# Nanobody substitutions against a fungal cupin domain protein

The target is an (S)-ureidoglycine aminohydrolase cupin domain-containing protein from Dikarya: MPMLYKPAAEGKAVRPPQIPSPGNNSFLGDTFTSDAPKEQQMSCGFYKQEKGEPLVYTYTYDEMKVILEVEGEYTITDETGYSVSVSPGDVFYFKKGTTITFKTTGYGLAFFTGLRPNGEA

The starting nanobody, numbered sequentially rather than by an antibody scheme: QVQLVESGGGLVQAGGSLRLSCAASGFTLSGLNMRWYRQAPGKEREWVAAIYGPGGLTYYADSVKGRFTISRDNAKNTVYLQMNSLKPEDTAVYYCNVSEQRGPLSWTEYWGQGTQVTVSA

The two are predicted to dock like this:
């Protein structure tokens, strides 16, 4: 089929797999990766961050992210100190080379798409 | 090559203060992500405080916010944890950690040996 589908409950039914990170409170899973040569692949999925140590992440690829759910306060801060307290529906573009800090007092859930191969986030 | 050495632990009465130091050798601390963790007997290691990046943005676990202050002295290649208003539940081995991102989901972490803090009632 030319169209692939994943039900909305997929993002909420089970949190994404835990990813290696210093705080052990980041969860990320790819849902789809485009059929393309590796250097041209888009990968999308869900990212959940739970309360605890902030994630400080340097992007080696472009990523766009939309916030789906927030419990408590969820802040996203770039390396210049520009900081946003996010709401569901907020959209972000994280340029390749930037360093971003993600922090929540509860949790945050987002959908992302990044220009990168599957599992190479 | 890389070593982190904590010092400044000891026995203190509730309500007292201690200052922990983490001296680094084999690399320069400025611009890196520095953390303090602690582990009480029979418990999992928990994040306490962090100082991130060249901007020196600081973050604290809820249980220590307002009582502990993390700081960095780049000239001495040392990070500090000032612990005030200490409580018996702060009793733990305190560890210094440096985290360096090597790839999208890859961090190299360096740990000190730890310093014991004991807070008596």
């Amino acid at each position: 089929m030319p169209m692939l589908y994943k039900p909305a409950a997929e993002g909420k039914a089970v949190r994404p797999p835990q990813i290696p990170s210093p705080g052990n409170n980041s969860f990320l899973g790819d849902t789809f990766t485009s059929d393309a040569p590796k250097e041209q692949q888009m990968s999308c999925g869900f990212y959940k961050q739970e309360k605890g140590e902030p994630l400080v992440y340097t992007y080696t690829y472009d990523e766009m992210k939309v916030i789906l759910e927030v419990e408590g306060e969820y802040t996203i801060t770039d390396e210049t100190g520009y900081s946003v307290s996010v709401s569901p529906g907020d959209v972000f573009y994280f340029k390749k080379g930037t360093t971003i800090t993600f922090k929540t007092t509860g949790y945050g859930l987002a959908f992302f798409t990044g220009l990168r191969p599957n599992g190479e986030a | 090559q890389v070593q982190l050495v904590e010092s400044g632990g000891g026995l203190v009465q509730a309500g007292g203060s201690l200052r922990l130091s983490c001296a680094a050798s084999g690399f320069t601390l400025s611009g890196l992500n520095m953390r303090w963790y602690r582990q009480a007997p029979g418990k999992e290691r928990e994040w306490v405080a962090a100082i991130y990046g060249p901007g020196g943005l600081t973050y604290y676990a809820d249980s220590v916010k307002g009582r502990f202050t993390i700081s960095r002295d780049n000239a001495k290649n040392t990070v500090y944890l000032q612990m005030n208003s200490l409580k018996p539940e702060d009793t733990a081995v305190y560890y210094c950690n440096v985290s360096e991102q090597r790839g999208p989901l890859s961090w190299t972490e360096y740990w000190g040996q730890g310093t014991q803090v004991t807070v008596s009632a």

All structures and binding effects here are computed rather than measured, and may be mistaken.

## 1. What does P104R do in CDR3?

Binder P104 lies against target E120 and A121, and its backbone hydrogen-bonds to target Y57. The mutant ranks level with the starting design, which remains the reference. Arginine keeps the backbone bond, forms a salt bridge with target E120, and hydrogen-bonds to T60 and the E120 backbone. These gains may be offset by the cost of immobilizing a long, flexible side chain.

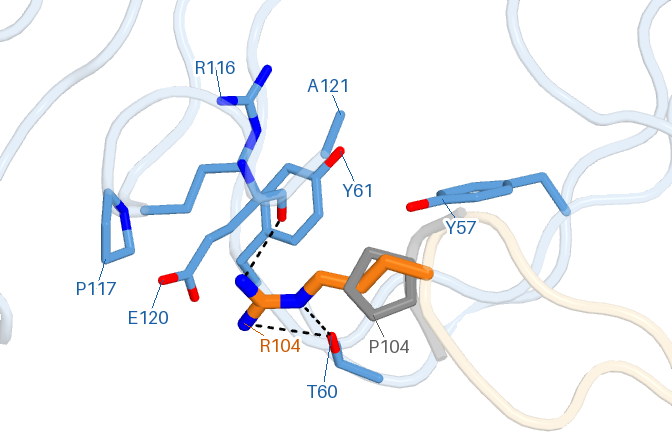
P104R near target Y57, T60, Y61, E120 and A121, with the old side chain gray, the new one orange and target residues blue. Only one of the repeated predictions is pictured each time, with dashes for its possible hydrogen bonds; some don't hold up in repeat predictions, and the text doesn't count them.

## 2. How does G55K/Y59F fare in CDR2?

Binder G55 has no lasting target contact, while Y59 rests on target P54, T101 and K103. The pair ranks better and becomes the reference. K55 grazes target E79 and T80, F59 covers P54 and T101, and binder Y52 shifts from P54 to T99. Lysine may suit the nearby acidic E79, though this mutant cannot separate the two substitutions.

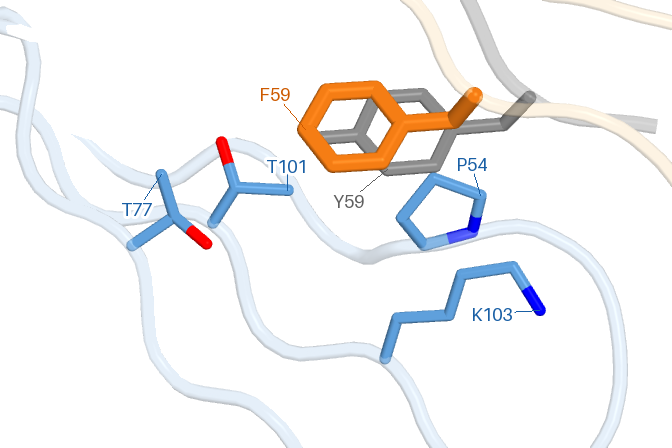
Y59F beside target P54, T77, T101 and K103.

## 3. What happens with F59H/L105A?

Binder F59 covers target P54 and T101, and L105 in CDR3 meets target I19, P20 and A121. This mutant scores far below the reference and has no reliable bound model. Histidine is more polar than phenylalanine and alanine much shorter than leucine, so either could weaken a nonpolar contact.

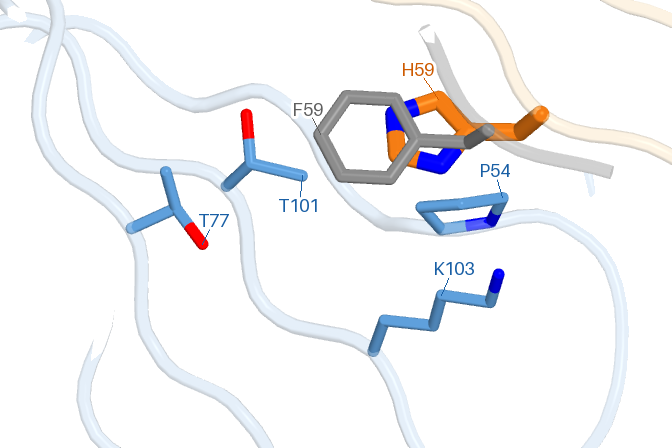
F59H with target P54, T77, T101 and K103.

## 4. What comes of L57E/F59L?

In CDR2, binder L57 touches target E79 and G81, while F59 meets target P54 and T101. The mutant ranks far worse, and its position on the target is uncertain. Glutamate could be repelled by E79, and leucine lacks the flat face of a ring. Either or both may be responsible.

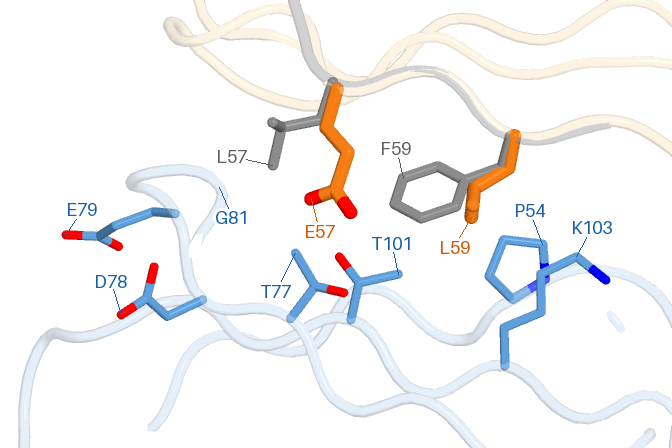
F59L and L57E laid onto the reference pose, near target P54, E79, G81 and T101.

## 5. How does Y52F/F59P compare?

Binder Y52 in CDR2 contacts target V56 and T99, hydrogen-bonding to the latter, and F59 sits on target P54 and T101. The result falls far below the reference, with no dependable pose. Y52F removes a hydrogen-bonding hydroxyl, while proline removes the aromatic ring at 59 and may distort the backbone. Their effects cannot be told apart.

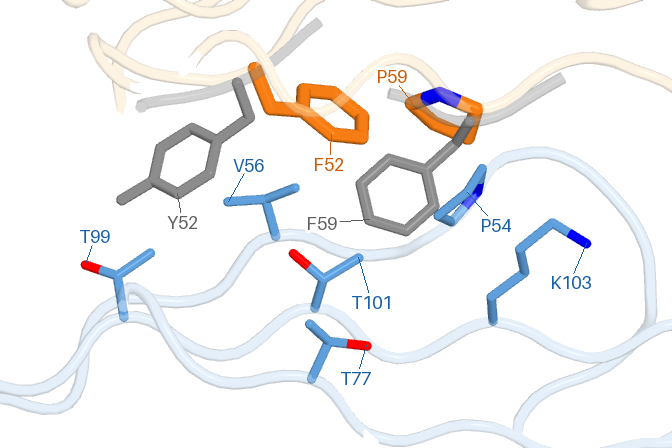
Y52F and F59P among target P54, V56, T99 and T101.

## 6. What is the effect of L29I in CDR1?

Binder L29 makes no persistent contact with the target. The mutant scores above the reference and replaces it. Isoleucine also stays clear of the target, although binder K55 now settles against target T80. A subtle change in loop shape is possible, but the contacts do not really explain the gain.

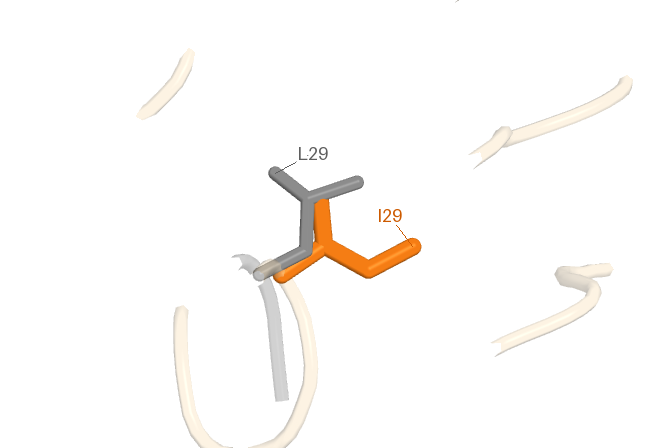
L29I, with no target residue close enough to be drawn.

## 7. Where does F59Y land?

Binder F59 here touches target P54, T101 and K103. Restoring tyrosine leaves the ranking essentially unchanged, and the reference keeps phenylalanine. Tyrosine meets the same residues, so its hydroxyl seems to matter little. This suggests that the gain in mutant 2 owes more to G55K.

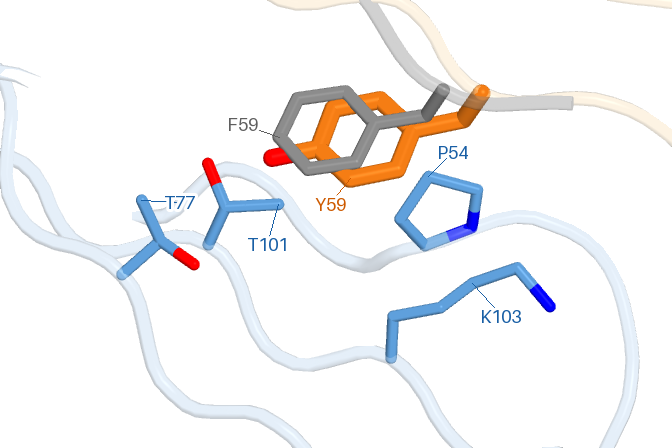
F59Y next to target P54, T77, T101 and K103.

## 8. What does E109Q do in CDR3?

Binder E109 lies against target P22. The mutant ranks better, so Q109 joins K55, F59 and I29 in the reference. Glutamine keeps that contact, and binder R35 also comes to rest on P22. Proline offers no charge to pair with, so a neutral amide plausibly fits beside it more easily than a carboxylate.

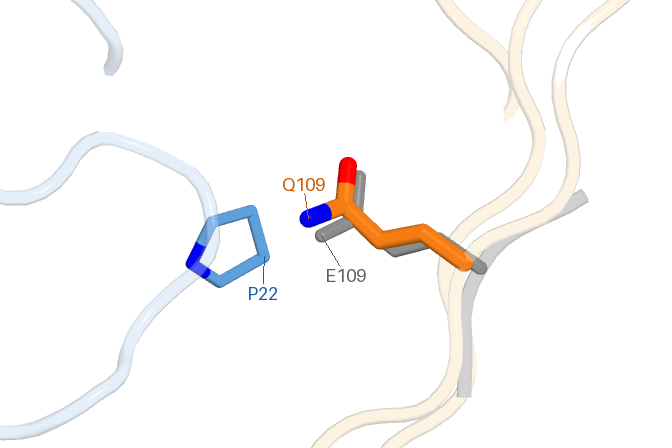
E109Q beside target P22.

## 9. How does S99I fare?

Binder S99 in CDR3 only brushes target P22. The mutant scores below the reference. Isoleucine makes fuller contact with P22, but binder R35 loses its own, binder Y52 moves from target T99 to T101, and the backbone bond from binder P104 to target Y57 disappears. The added bulk seems to nudge the interface out of place.

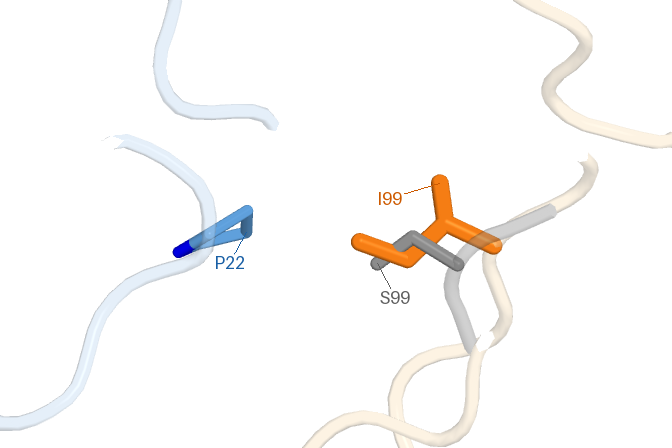
S99I beside target P22.

## 10. What happens with S99I/L105F?

Binder S99 grazes target P22, and L105 touches target I19 and A121. Together the substitutions rank worse than the reference. F105 reaches further, adding target L28, L55 and Y57, yet the same contacts are lost as with S99I alone. The larger ring apparently fails to make up for I99, and its effect on its own remains unknown.

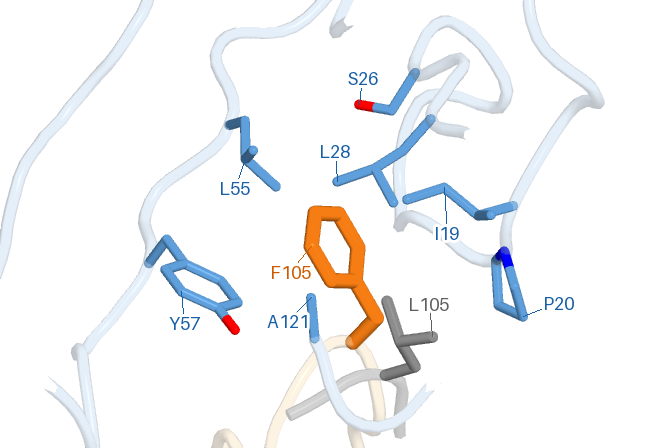
L105F among target I19, L28, L55, Y57 and A121.

## 11. What comes of F59R/L105Y?

Binder F59 spans target P54, T77 and T101, while L105 meets target I19 and A121. The mutant ranks far worse and cannot be placed reliably on the target. Arginine would bring positive charge near target K103, and tyrosine a bulky, hydroxyl-bearing ring near I19. Neither can be blamed individually.

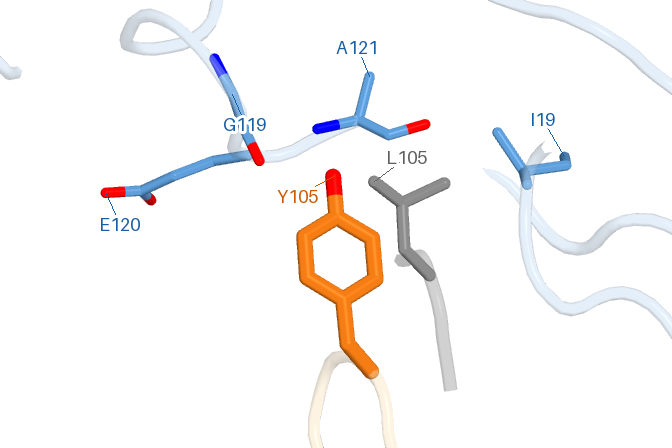
L105Y laid onto the reference pose, near target I19, G119, E120 and A121.

## 12. How does Q101E compare?

Binder Q101 in CDR3 lies along target Y57 and T58 and hydrogen-bonds to the T58 backbone. Glutamate scores far below the reference, leaving no trustworthy bound model. It has nearly the same shape as glutamine but is charged and cannot ordinarily donate a hydrogen bond, so the amide's pairing with the target strand is probably important.

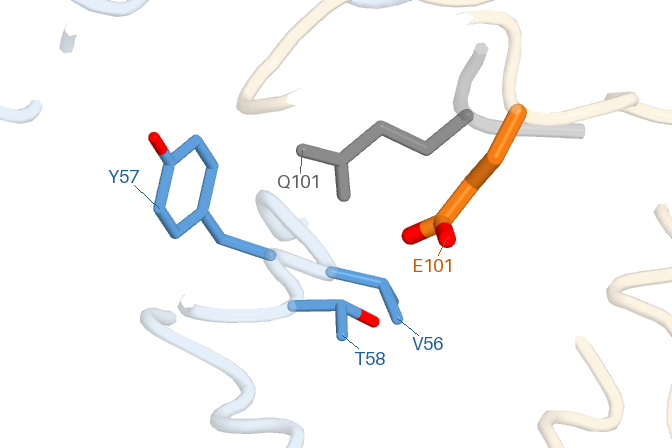
Q101E laid onto the reference pose, beside target V56, Y57 and T58.

## 13. What is the effect of Q101L?

Leucine now replaces the same binder glutamine, which touches target Y57 and bonds to the T58 backbone. The ranking is far worse, and the pose is unresolved. Leucine could offer nonpolar contact but no side-chain hydrogen bond. Both replacements at 101 thus point to a need for the amide.

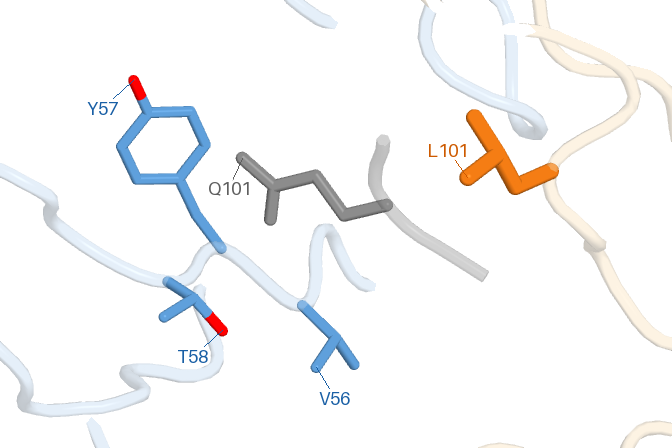
Q101L laid onto the reference pose, beside target V56, Y57 and T58.

## 14. What does F59Y do alongside Q109?

In the current reference, binder F59 contacts target P54, T77 and T101. The mutant scores about the same, and F59 stays. Tyrosine holds P54 and T101 while losing T77, which suggests that the six-membered aromatic ring common to both residues is what counts.

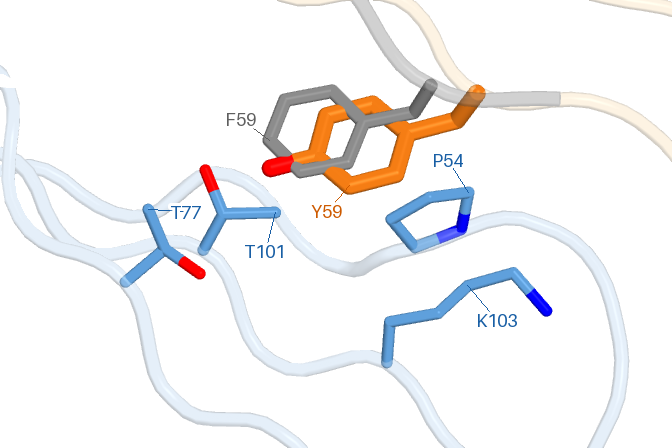
F59Y with target P54, T77, T101 and K103.

## 15. Where does L105Q land?

Binder L105 sits between target I19 and A121. This mutant ranks worse than the reference. Glutamine keeps both neighbors, reaches target P20 and hydrogen-bonds to the A121 backbone. However, binder P104 loses its backbone bond to target Y57, and binder R35 leaves target P22. A polar group in this nonpolar spot may pull CDR3 out of position.

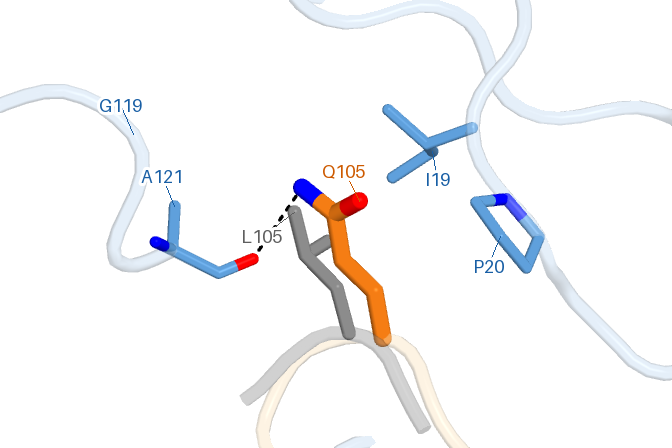
L105Q among target I19, P20, G119 and A121.

## 16. How does N33D/Q101E fare?

Binder N33 in CDR1 makes slight contact with target V56, and Q101 meets target Y57 and T58, bonding to the T58 backbone. The pair scores far below the reference, with no credible pose. Q101E alone does the same, so losing that amide could account for the result. N33D provides no rescue, and its own effect is unclear.

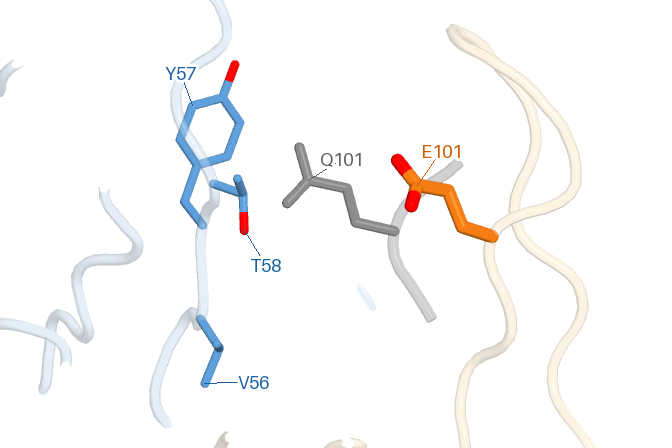
Q101E laid onto the reference pose, near target V56, Y57 and T58.

## 17. What happens with F59Q?

Binder F59 covers target P54, T77 and T101. With glutamine, the design ranks far worse. Q59 retains only P54, binder L57 leaves target E79 and G81, and binder Y52 shifts from target T99 toward E53 and P54. The aromatic ring appears to seat CDR2 on the target, which fits every variant tried at 59.

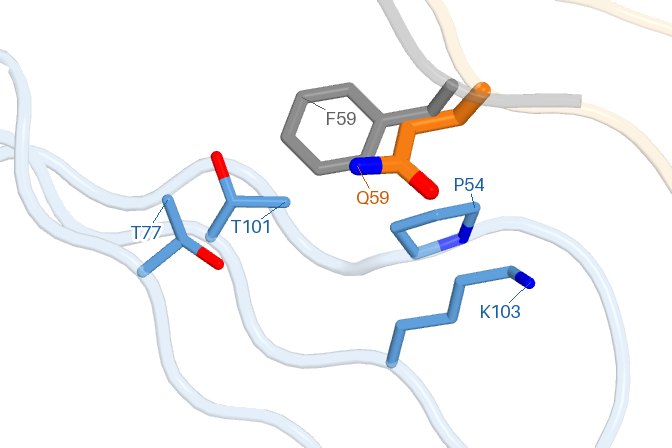
F59Q beside target P54, T77, T101 and K103.

## 18. What does S99M do?

Binder S99 sits at the edge of contact with target P22. Methionine scores far below the reference. It presses against P22, while binder R35 and Q109 both lose touch with that proline. As with isoleucine, a larger side chain seems to crowd out its neighbors.

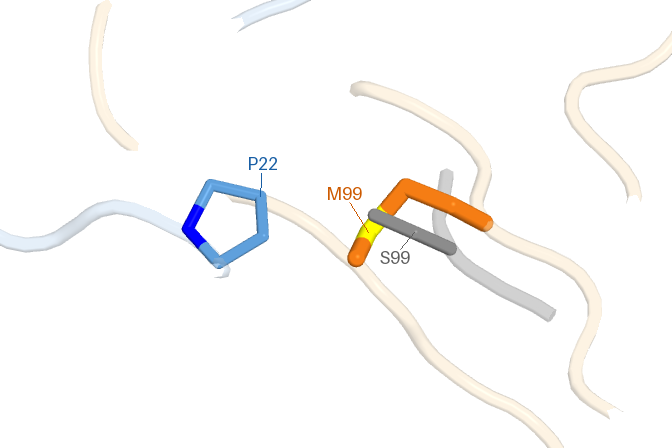
S99M next to target P22.

## What does this target want from a binder?

The best design is mutant 8, which carries L29I/G55K/Y59F/E109Q, ranks far better than the start and has a confidently predicted interface: QVQLVESGGGLVQAGGSLRLSCAASGFTISGLNMRWYRQAPGKEREWVAAIYGPKGLTFYADSVKGRFTISRDNAKNTVYLQMNSLKPEDTAVYYCNVSEQRGPLSWTQYWGQGTQVTVSA

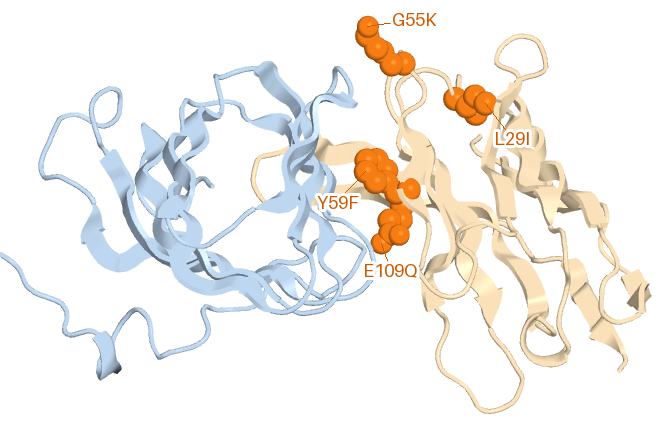
The whole final complex, with the target pale blue, the binder pale orange and side chains that differ from the start as orange spheres.

The predictions favor an aromatic ring at binder position 59, either phenylalanine or tyrosine, over target P54 and T101. They also favor glutamine at 101, bonded to the backbone of target T58, and leucine rather than glutamine at 105, beside target I19 and A121. Around target P22, they prefer small serine at 99 and neutral glutamine at 109. Lysine at 55 probably helps near target E79 and T80, isoleucine at 29 helps for unclear reasons, and 104 accepts proline or arginine.

Other modelled contacts are never tested individually. Binder R35 and framework Y37 give target E53 a salt bridge and a hydrogen bond, and framework W47 covers target G52, E53, P54 and K103. Binder Y52 meets target V56 and T99, L57 meets target E79 and G81, and W107 lies against target P20, S21, P22, L55 and Y57.

For predicted binding, the changes to avoid are losing the six-membered ring at 59, replacing the amide at 101 and adding bulk at 99. Extra contacts alone are a poor guide, especially when they displace existing ones at target P22 or the Y57 backbone.